# Substitutions in a nanobody designed against an Enterococcus helicase

Target, from an Enterococcus helicase: MKKVIVQYGGVSLNRLCQQLEENQIHLNAYANQLLRHPQLSLSADKQRAACVIVPLKELGLPQGGSLTEIFAAAPSYGLTCCTLEMALHFRLSYRQLANSTGLKSQGKAPAAAITIASVPLEKTDDFPKGFYVRRIDGVDWLRGYTCDARHQFAPDDLFLFQRRDPLSERLN

Starting nanobody, numbered sequentially along the chain: EVQLVESGGGLVQAGGSLRLFCAASGFISSDTLAAWLRQAPGKRREWVALISPDGRAKYADSVKDRFTISRDNAKNTVSLQMNSLKPEDTAIYFCARWLGLVKVLWGQGTQVTVSS

Modelled complex:
């Protein structure tokens, strides 16, 4: 697991989108759907979260799993979902992704992609579940993704989770 | 609304077996992930076994080859066969069903105590 501090909050959506453009971070259509959603929530105050980038095999999923299985496994490791706002700030601050080619992998997440675990805005599988990030041919992307209940993530696929508050863990 | 009720817990000597049973008080779609989790004193709740709607099971390394999760979609039940029990398996065992990606229905738990 790789530890990352995500600073977020206190920035309007318009300013965040302007920062993405200023930093030449590209968006796909699914990312734009997420950004336009009326339930997208932003924090008024600056905050920080202790997060981890974790391959699925380190969540007890040596053969990977579905998105539901990933979210079911994470609490056993002291992890909980991020927010969509955190994904925007994470992309702006985390520029260390390994470059990949533009060639499509057969329905799998590209190498060195990181999926930001977040609670979906909609229950339907044809609306994006959240963001993932990658770097393709020198271009940084913040992308939305869809998946259904049968989709299987690979054991080396990377997810960003936030660490749970230690006080909350004692109450479980 | 719908409640999950665990049964089959108790006191057993090391090397023994128990079968845990989980029943729902009402309708839950059979197209849901089901699981058993456990919480030992002073530890976080950890997943033990997961079972997909199509019957594929996944196990935590600590229980692999000793525990078997199964589901009966017609009766809407989930069970956990626990063989070769060890004192380290002592915990409260919880049944869980996913009603969506993040919405989870929990049982109240059943105590399993394994004496040496």
């Amino acid at each position: 697991m790789k530890k990352v501090i995500v600073q977020y909050g206190g920035v309007s959506l318009n300013r965040l989108c302007q920062q993405l453009e200023e930093n030449q971070i590209h968006l796909n259509a699914y990312a734009n759907q997420l950004l336009r959603h009326p339930q997208l929530s932003l924090s008024a105050d600056k905050q920080r979260a202790a997060c981890v980038i974790v391959p699925l095999k380190e969540l007890g999923l040596p053969q990977g799993g579905s998105l539901t299985e990933i979210f079911a496994a994470a609490p056993s490791y002291g992890l909980t979902c991020c927010t969509l706002e955190m994904a925007l700030h994470f992309r702006l601050s985390y520029r260390q992704l390994a470059n990949s080619t533009g060639l499509k992998s057969q329905g799998k997440a590209p190498a060195a992609a990181i999926t930001i675990a977040s609670v979906p805005l909609e229950k339907t599988d044809d609306f994006p579940k959240g963001f993932y990030v990658r770097r393709i041919d020198g271009v940084d992307w913040l992308r939305g993704y869809t998946c259904d209940a049968r989709h299987q993530f690979a054991p080396d696929d990377l997810f960003l989770f936030q660490r749970r508050d230690p006080l909350s863990e004692r109450l479980n | 609304e719908v409640q999950l009720v665990e049964s089959g817990g108790g006191l057993v000597q090391a090397g023994g077996s128990l079968r845990l049973f989980c029943a729902a008080s009402g309708f839950i779609s059979s197209d849901t992930l089901a699981a058993w989790l456990r919480q030992a004193p002073g530890k976080r709740r950890e997943w033990v076994a997961l079972i997909s709607p199509d019957g594929r099971a996944k196990y935590a390394d600590s229980v692999k080859d000793r525990f078997t999760i199964s589901r009966d979609n017609a009766k809407n039940t989930v069970s956990l066969q626990m063989n070769s029990l060890k004192p380290e398996d002592t915990a409260i065992y919880f049944c869980a069903r996913w009603l969506g990606l993040v919405k989870v229905l929990w049982g109240q738990g059943t105590q399993v105590t394994v004496s040496s």

Every structure and binding outcome reported here came from prediction rather than measurement.

## Round 1: p.Lys58His and p.Tyr59Val

In the binder's CDR2, p.Lys58His replaced a lysine resting against target Glu69, and p.Tyr59Val a tyrosine without lasting target contact. The pair merited attention because it improved predicted binding, and it entered the running best. His58 lay against target Leu61 and Glu69 and hydrogen-bonded to the latter, while binder Arg56 gained a hydrogen bond to target Gln152 and binder Arg44 left target Gly78. The compact imidazole probably suited this site, although neither substitution was tested alone.

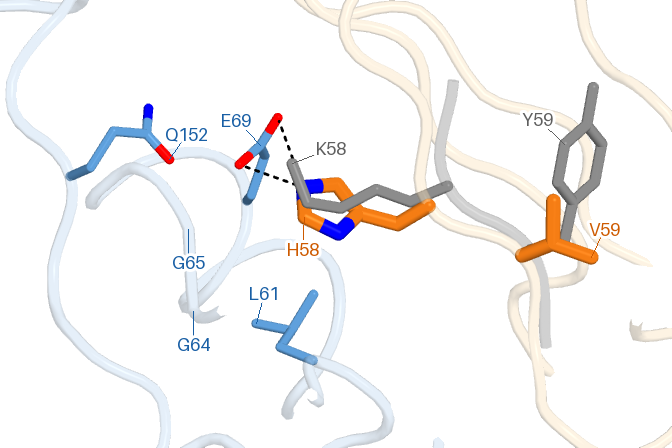
Substitutions p.Lys58His and p.Tyr59Val, with old side chains gray, new ones orange, and target residues including Leu61, Glu69 and Gln152 blue. The close-ups each come from a single predicted structure, whose polar contacts are dashed; the text counts only contacts that most of the models share.

## Round 2: p.Gly100Ser and p.Val102Gly

In CDR3, p.Gly100Ser changed a glycine that grazed target Thr68, and p.Val102Gly a valine packed against target Phe71 and Val119. When assessed, the variant was predicted to underperform the running best. Ser100 found no stable partner and Gly102 only brushed Val119, although binder Arg44 regained target Gly78. Lost hydrophobic packing was the likely cost.

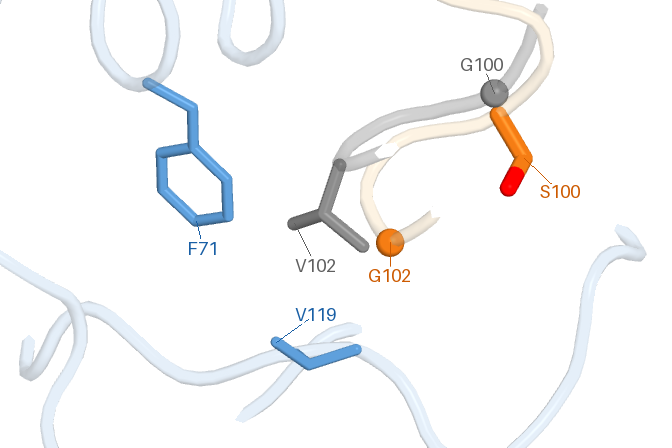
Substitutions p.Gly100Ser and p.Val102Gly with target Phe71 and Val119.

## Round 3: p.Ser52Ala and p.Arg56Met

In CDR2, p.Ser52Ala altered a serine lightly touching target Glu69, while p.Arg56Met removed an arginine that formed a salt bridge with Glu69 and a hydrogen bond with target Gln152. Bearing both, the binder was predicted to bind far less strongly than the running best. It could not be placed reliably on the target. Methionine lacks arginine's charge and hydrogen-bond donors, a plausible cause, though the missing serine hydroxyl may also have mattered.

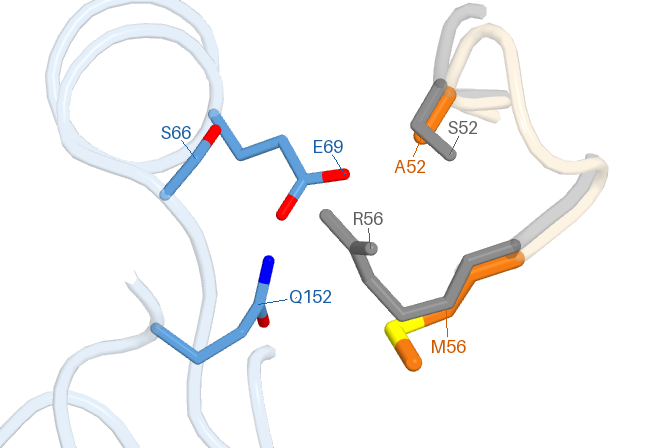
Substitutions p.Ser52Ala and p.Arg56Met with target Ser66, Glu69 and Gln152.

## Round 4: p.Ser52Ile and p.Arg56Ile

Substitutions p.Ser52Ile and p.Arg56Ile replaced the same serine beside target Glu69 and the arginine bonded to target Glu69 and Gln152. With them, modelled association seemed to deteriorate sharply relative to the running best. No dependable pose emerged, again suggesting that nonpolar side chains could not stand in for this polar pair.

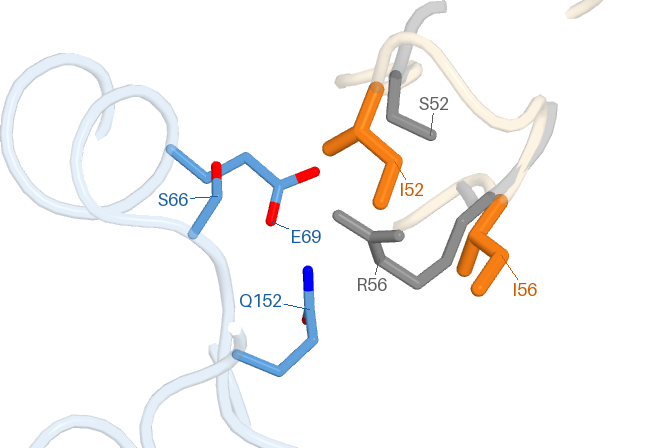
Substitutions p.Ser52Ile and p.Arg56Ile, overlaid on the earlier pose, with target Ser66, Glu69 and Gln152.

## Round 5: p.His58Tyr and p.Leu101Tyr

Here p.His58Tyr replaced the histidine against target Leu61 and Glu69, and p.Leu101Tyr a CDR3 leucine nestled among target Leu67, Thr68, Phe71 and Pro120. The pair was notable because it greatly impaired predicted binding relative to the running best. Both tyrosines kept those contacts, Tyr58 adding a hydrogen bond to target Gln152 and Tyr101 one to target Lys129. However, the pose shifted and binder Val102 lost Phe71. Accommodating the larger rings may have cost more than the new bonds returned.

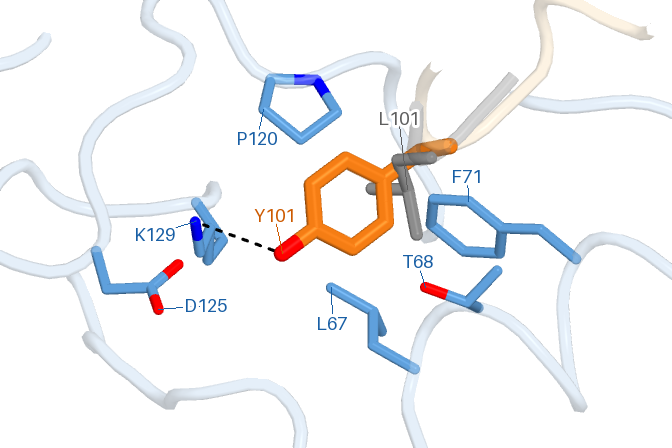
Substitution p.Leu101Tyr with target Leu67, Thr68, Phe71, Pro120 and Lys129.

## Round 6: p.Leu33Phe and p.Ser52Gly

Substitution p.Leu33Phe enlarged a CDR1 leucine lying against target Thr68 and Glu69, and p.Ser52Gly removed the side chain grazing Glu69. On assessment, the variant fell far below the running best in predicted binding. Its position on the target was uncertain. Crowding by the ring or a loosened CDR2 could have been responsible.

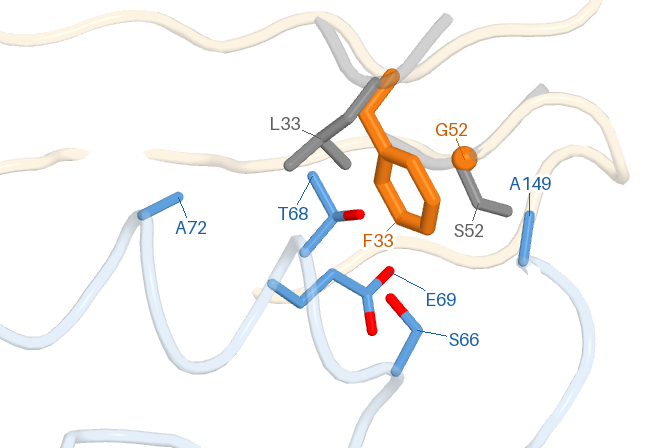
Substitutions p.Leu33Phe and p.Ser52Gly, overlaid on the earlier pose, with target Thr68, Glu69 and Ala72.

## Round 7: p.Asp54Glu

In CDR2, p.Asp54Glu lengthened an aspartate that scarcely reached target Arg150. Bearing this substitution, the binder was expected to bind less strongly than the running best. Yet Glu54 packed against Arg150 and formed a salt bridge with it, so the contacts did not explain the decline.

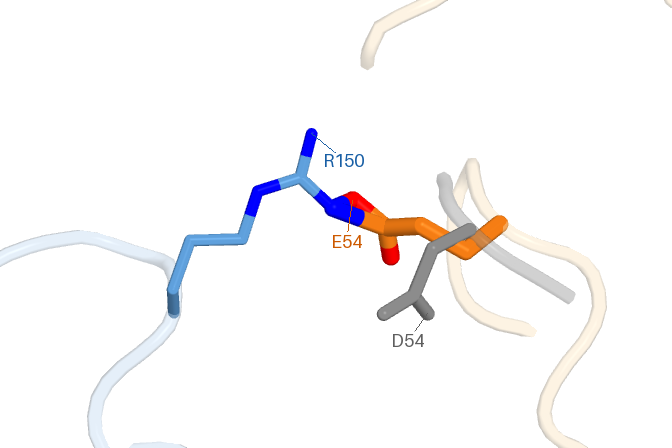
Substitution p.Asp54Glu with target Arg150.

## Round 8: p.Ser52Asn and p.Leu101Arg

Substitution p.Ser52Asn changed the serine bordering target Glu69, and p.Leu101Arg the leucine contacting target Leu67, Thr68, Phe71 and Pro120. With both, computed association seemed much poorer than for the running best. No trustworthy arrangement of the complex was found. A charge in that largely hydrophobic patch was probably unfavorable, though the asparagine could have contributed.

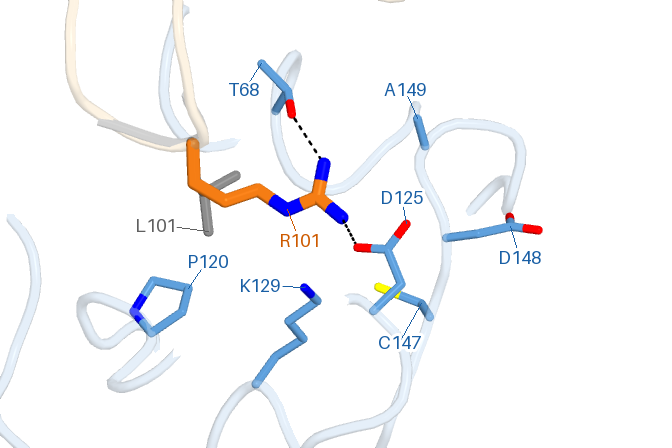
Substitution p.Leu101Arg with target residues including Thr68, Pro120, Asp125 and Lys129.

## Round 9: p.Gly100Asp and p.Lys103Glu

In CDR3, p.Gly100Asp replaced the glycine skimming target Thr68, and p.Lys103Glu reversed the charge of a residue without persistent target contact. The pair deserved a look because it improved predicted binding over the running best, and both were carried forward. Asp100 formed a salt bridge with target Lys123, whereas Glu103 remained unengaged. The gain may have reflected that bridge, the more negative loop, or both.

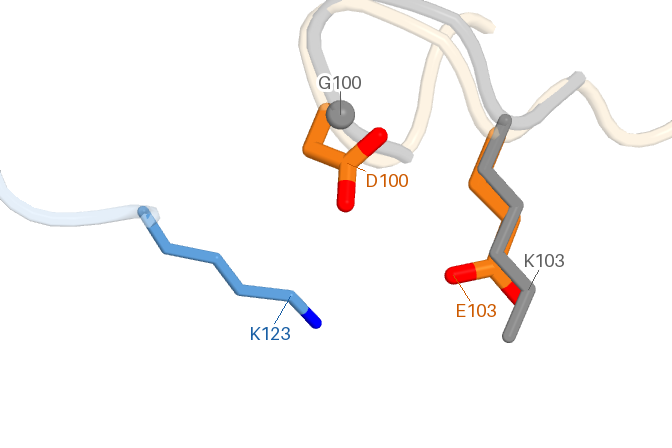
Substitutions p.Gly100Asp and p.Lys103Glu with target Lys123.

## Round 10: p.Ala34Gly

In CDR1, p.Ala34Gly trimmed an alanine that had no stable contact with the target. When assessed, the variant was predicted to outperform the running best and took its place. Gly34 likewise stayed clear of the target, but binder Arg44 recovered its packing against target Gly78. The effect was presumably indirect, perhaps a small adjustment of the nanobody's backbone.

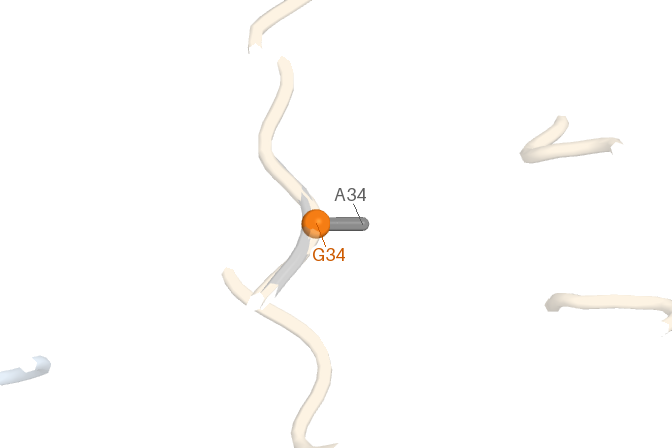
Substitution p.Ala34Gly, with no target residue near enough to draw.

## Round 11: p.His58Arg and p.Val102Ile

Substitution p.His58Arg replaced the histidine touching target Leu61 and hydrogen-bonded to Glu69, while p.Val102Ile enlarged a valine that by then packed only against target Val119. Bearing both, the binder was predicted to bind much less strongly than the running best. Arg58 kept Leu61, formed a salt bridge with Glu69 and hydrogen-bonded to the backbone of target Gly64. Ile102 traded Val119 for target Pro120 and Lys123, and binder Asp100 also packed against Lys123. These contacts offered no clear explanation for so large a loss.

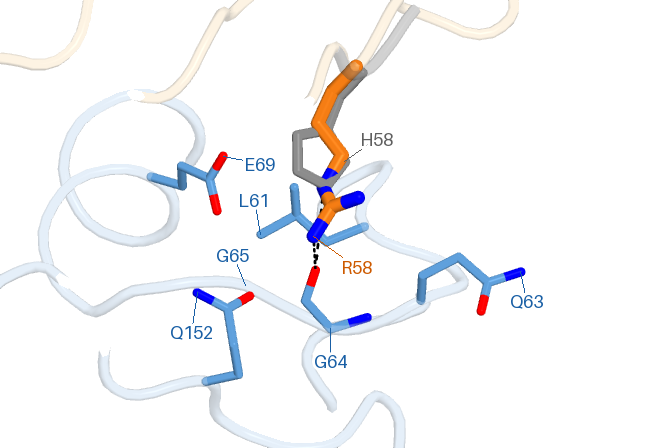
Substitution p.His58Arg with target Leu61, Gly64, Glu69 and Gln152.

## Round 12: p.Leu33Arg

Substitution p.Leu33Arg put a long, charged side chain in place of the leucine against target Thr68 and Glu69. With it, predicted association seemed to deteriorate steeply from the running best. The binder had no reliable placement, despite the prospect of pairing with Glu69. As the phenylalanine variant had hinted, this site may require leucine's particular size and shape.

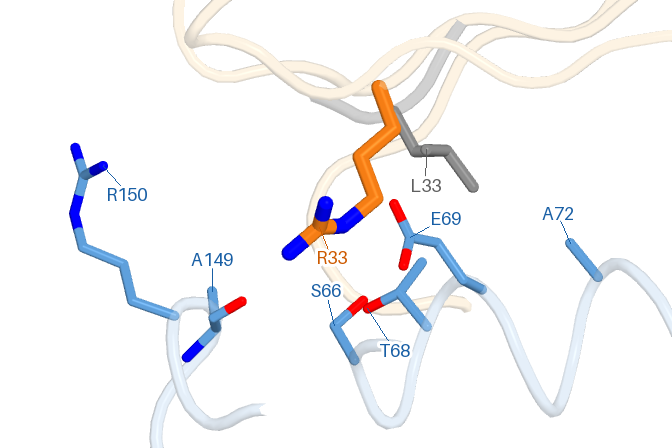
Substitution p.Leu33Arg, overlaid on the earlier pose, with target Thr68, Glu69, Ala72 and Arg150.

## Round 13: p.Leu50Ile and p.Val102Ile

Substitution p.Leu50Ile reshaped a CDR2 leucine resting on target Glu69, and p.Val102Ile extended the valine on target Val119. The combination was of interest because it impaired predicted binding relative to the running best. Ile50 made only glancing contact with target Glu69, Ala72 and Ala73, while Ile102 kept Val119 and added target Pro120. Looser packing at position 50 was a possible cause, but Ile102 had also appeared in the weaker variant of round 11.

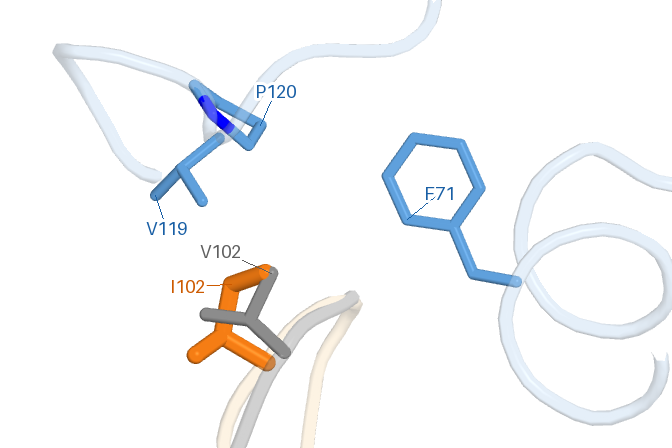
Substitution p.Val102Ile with target Phe71, Val119 and Pro120.

## Round 14: p.Leu33Val and p.Leu50Glu

Substitutions p.Leu33Val and p.Leu50Glu changed two leucines lying against target Glu69, the first also touching target Thr68. Once assessed, the variant was predicted to trail the running best by a wide margin. Its pose was unresolved. Repulsion between Glu50 and the target's Glu69 was plausible, as was a gap left by the shorter valine.

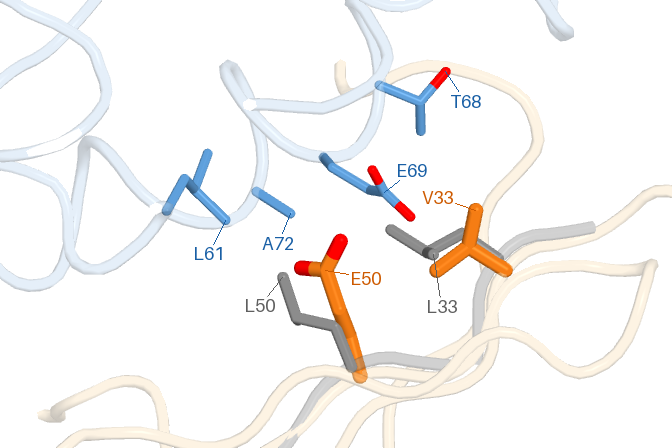
Substitutions p.Leu33Val and p.Leu50Glu, overlaid on the earlier pose, with target Leu61, Thr68, Glu69 and Ala72.

## Round 15: p.Leu33Ile and p.His58Arg

Substitution p.Leu33Ile altered the leucine on target Thr68 and Glu69, and p.His58Arg the histidine on target Leu61 and Glu69. Bearing the pair, the binder was expected to bind far less strongly than the running best. No convincing complex was obtained. Both positions may be sensitive to side-chain shape, although their effects could not be separated.

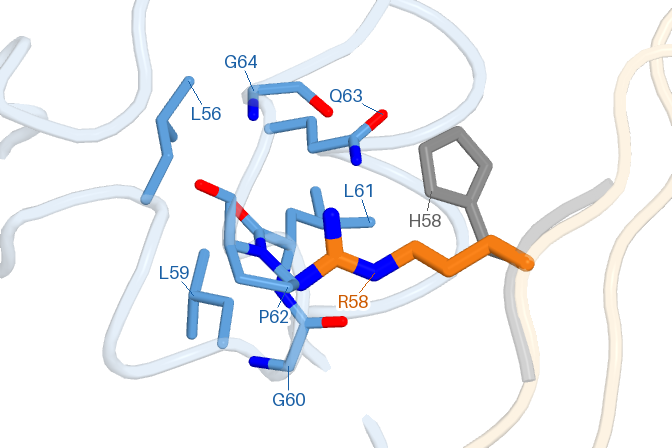
Substitution p.His58Arg, overlaid on the earlier pose, with target residues including Gly60, Leu61 and Gly64.

## The best design and what the predictions favored

The best design came from round 10 and combined p.Ala34Gly, p.Lys58His, p.Tyr59Val, p.Gly100Asp and p.Lys103Glu. Its predicted binding far exceeded that of the start, and its interface was modelled with confidence.

Final sequence: EVQLVESGGGLVQAGGSLRLFCAASGFISSDTLGAWLRQAPGKRREWVALISPDGRAHVADSVKDRFTISRDNAKNTVSLQMNSLKPEDTAIYFCARWLDLVEVLWGQGTQVTVSS

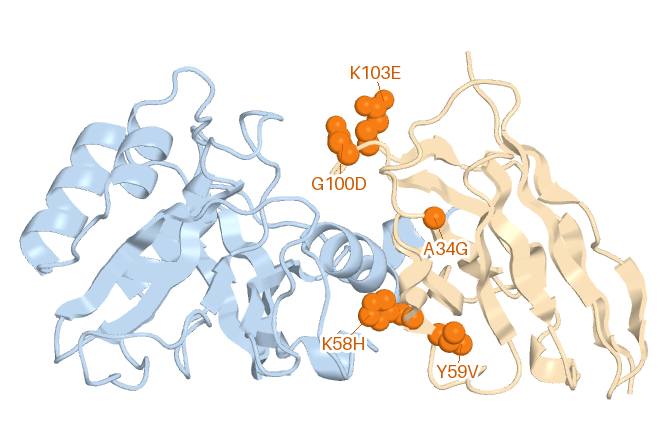
The whole final complex, with the target pale blue, the binder pale orange and side chains differing from the start as orange spheres.

The predictions favored surrounding target Glu69 with the binder's Leu33, Leu50 and hydrogen-bonding His58, while retaining the polar Ser52 and Arg56. In CDR3, they favored aliphatic Leu101 and Val102 on the target's hydrophobic patch, and an acidic Asp100 facing target Lys123. Glycine was preferred to alanine at binder position 34. Three unvaried binder residues also carried the interface: Trp98 against target Thr68 and Ala72, Trp47 against target Gly60 and Ala73, and Arg44 in a salt bridge with target Glu169.

The predictions disfavored every variant that replaced binder Leu33, Leu50, Ser52 or Arg56, put tyrosine or arginine at 58 or 101, or resized Val102, although most of that evidence came from paired substitutions. They also disfavored glutamate at binder position 54 despite its new salt bridge. Preserving the existing fit appeared to matter more than adding polar contacts.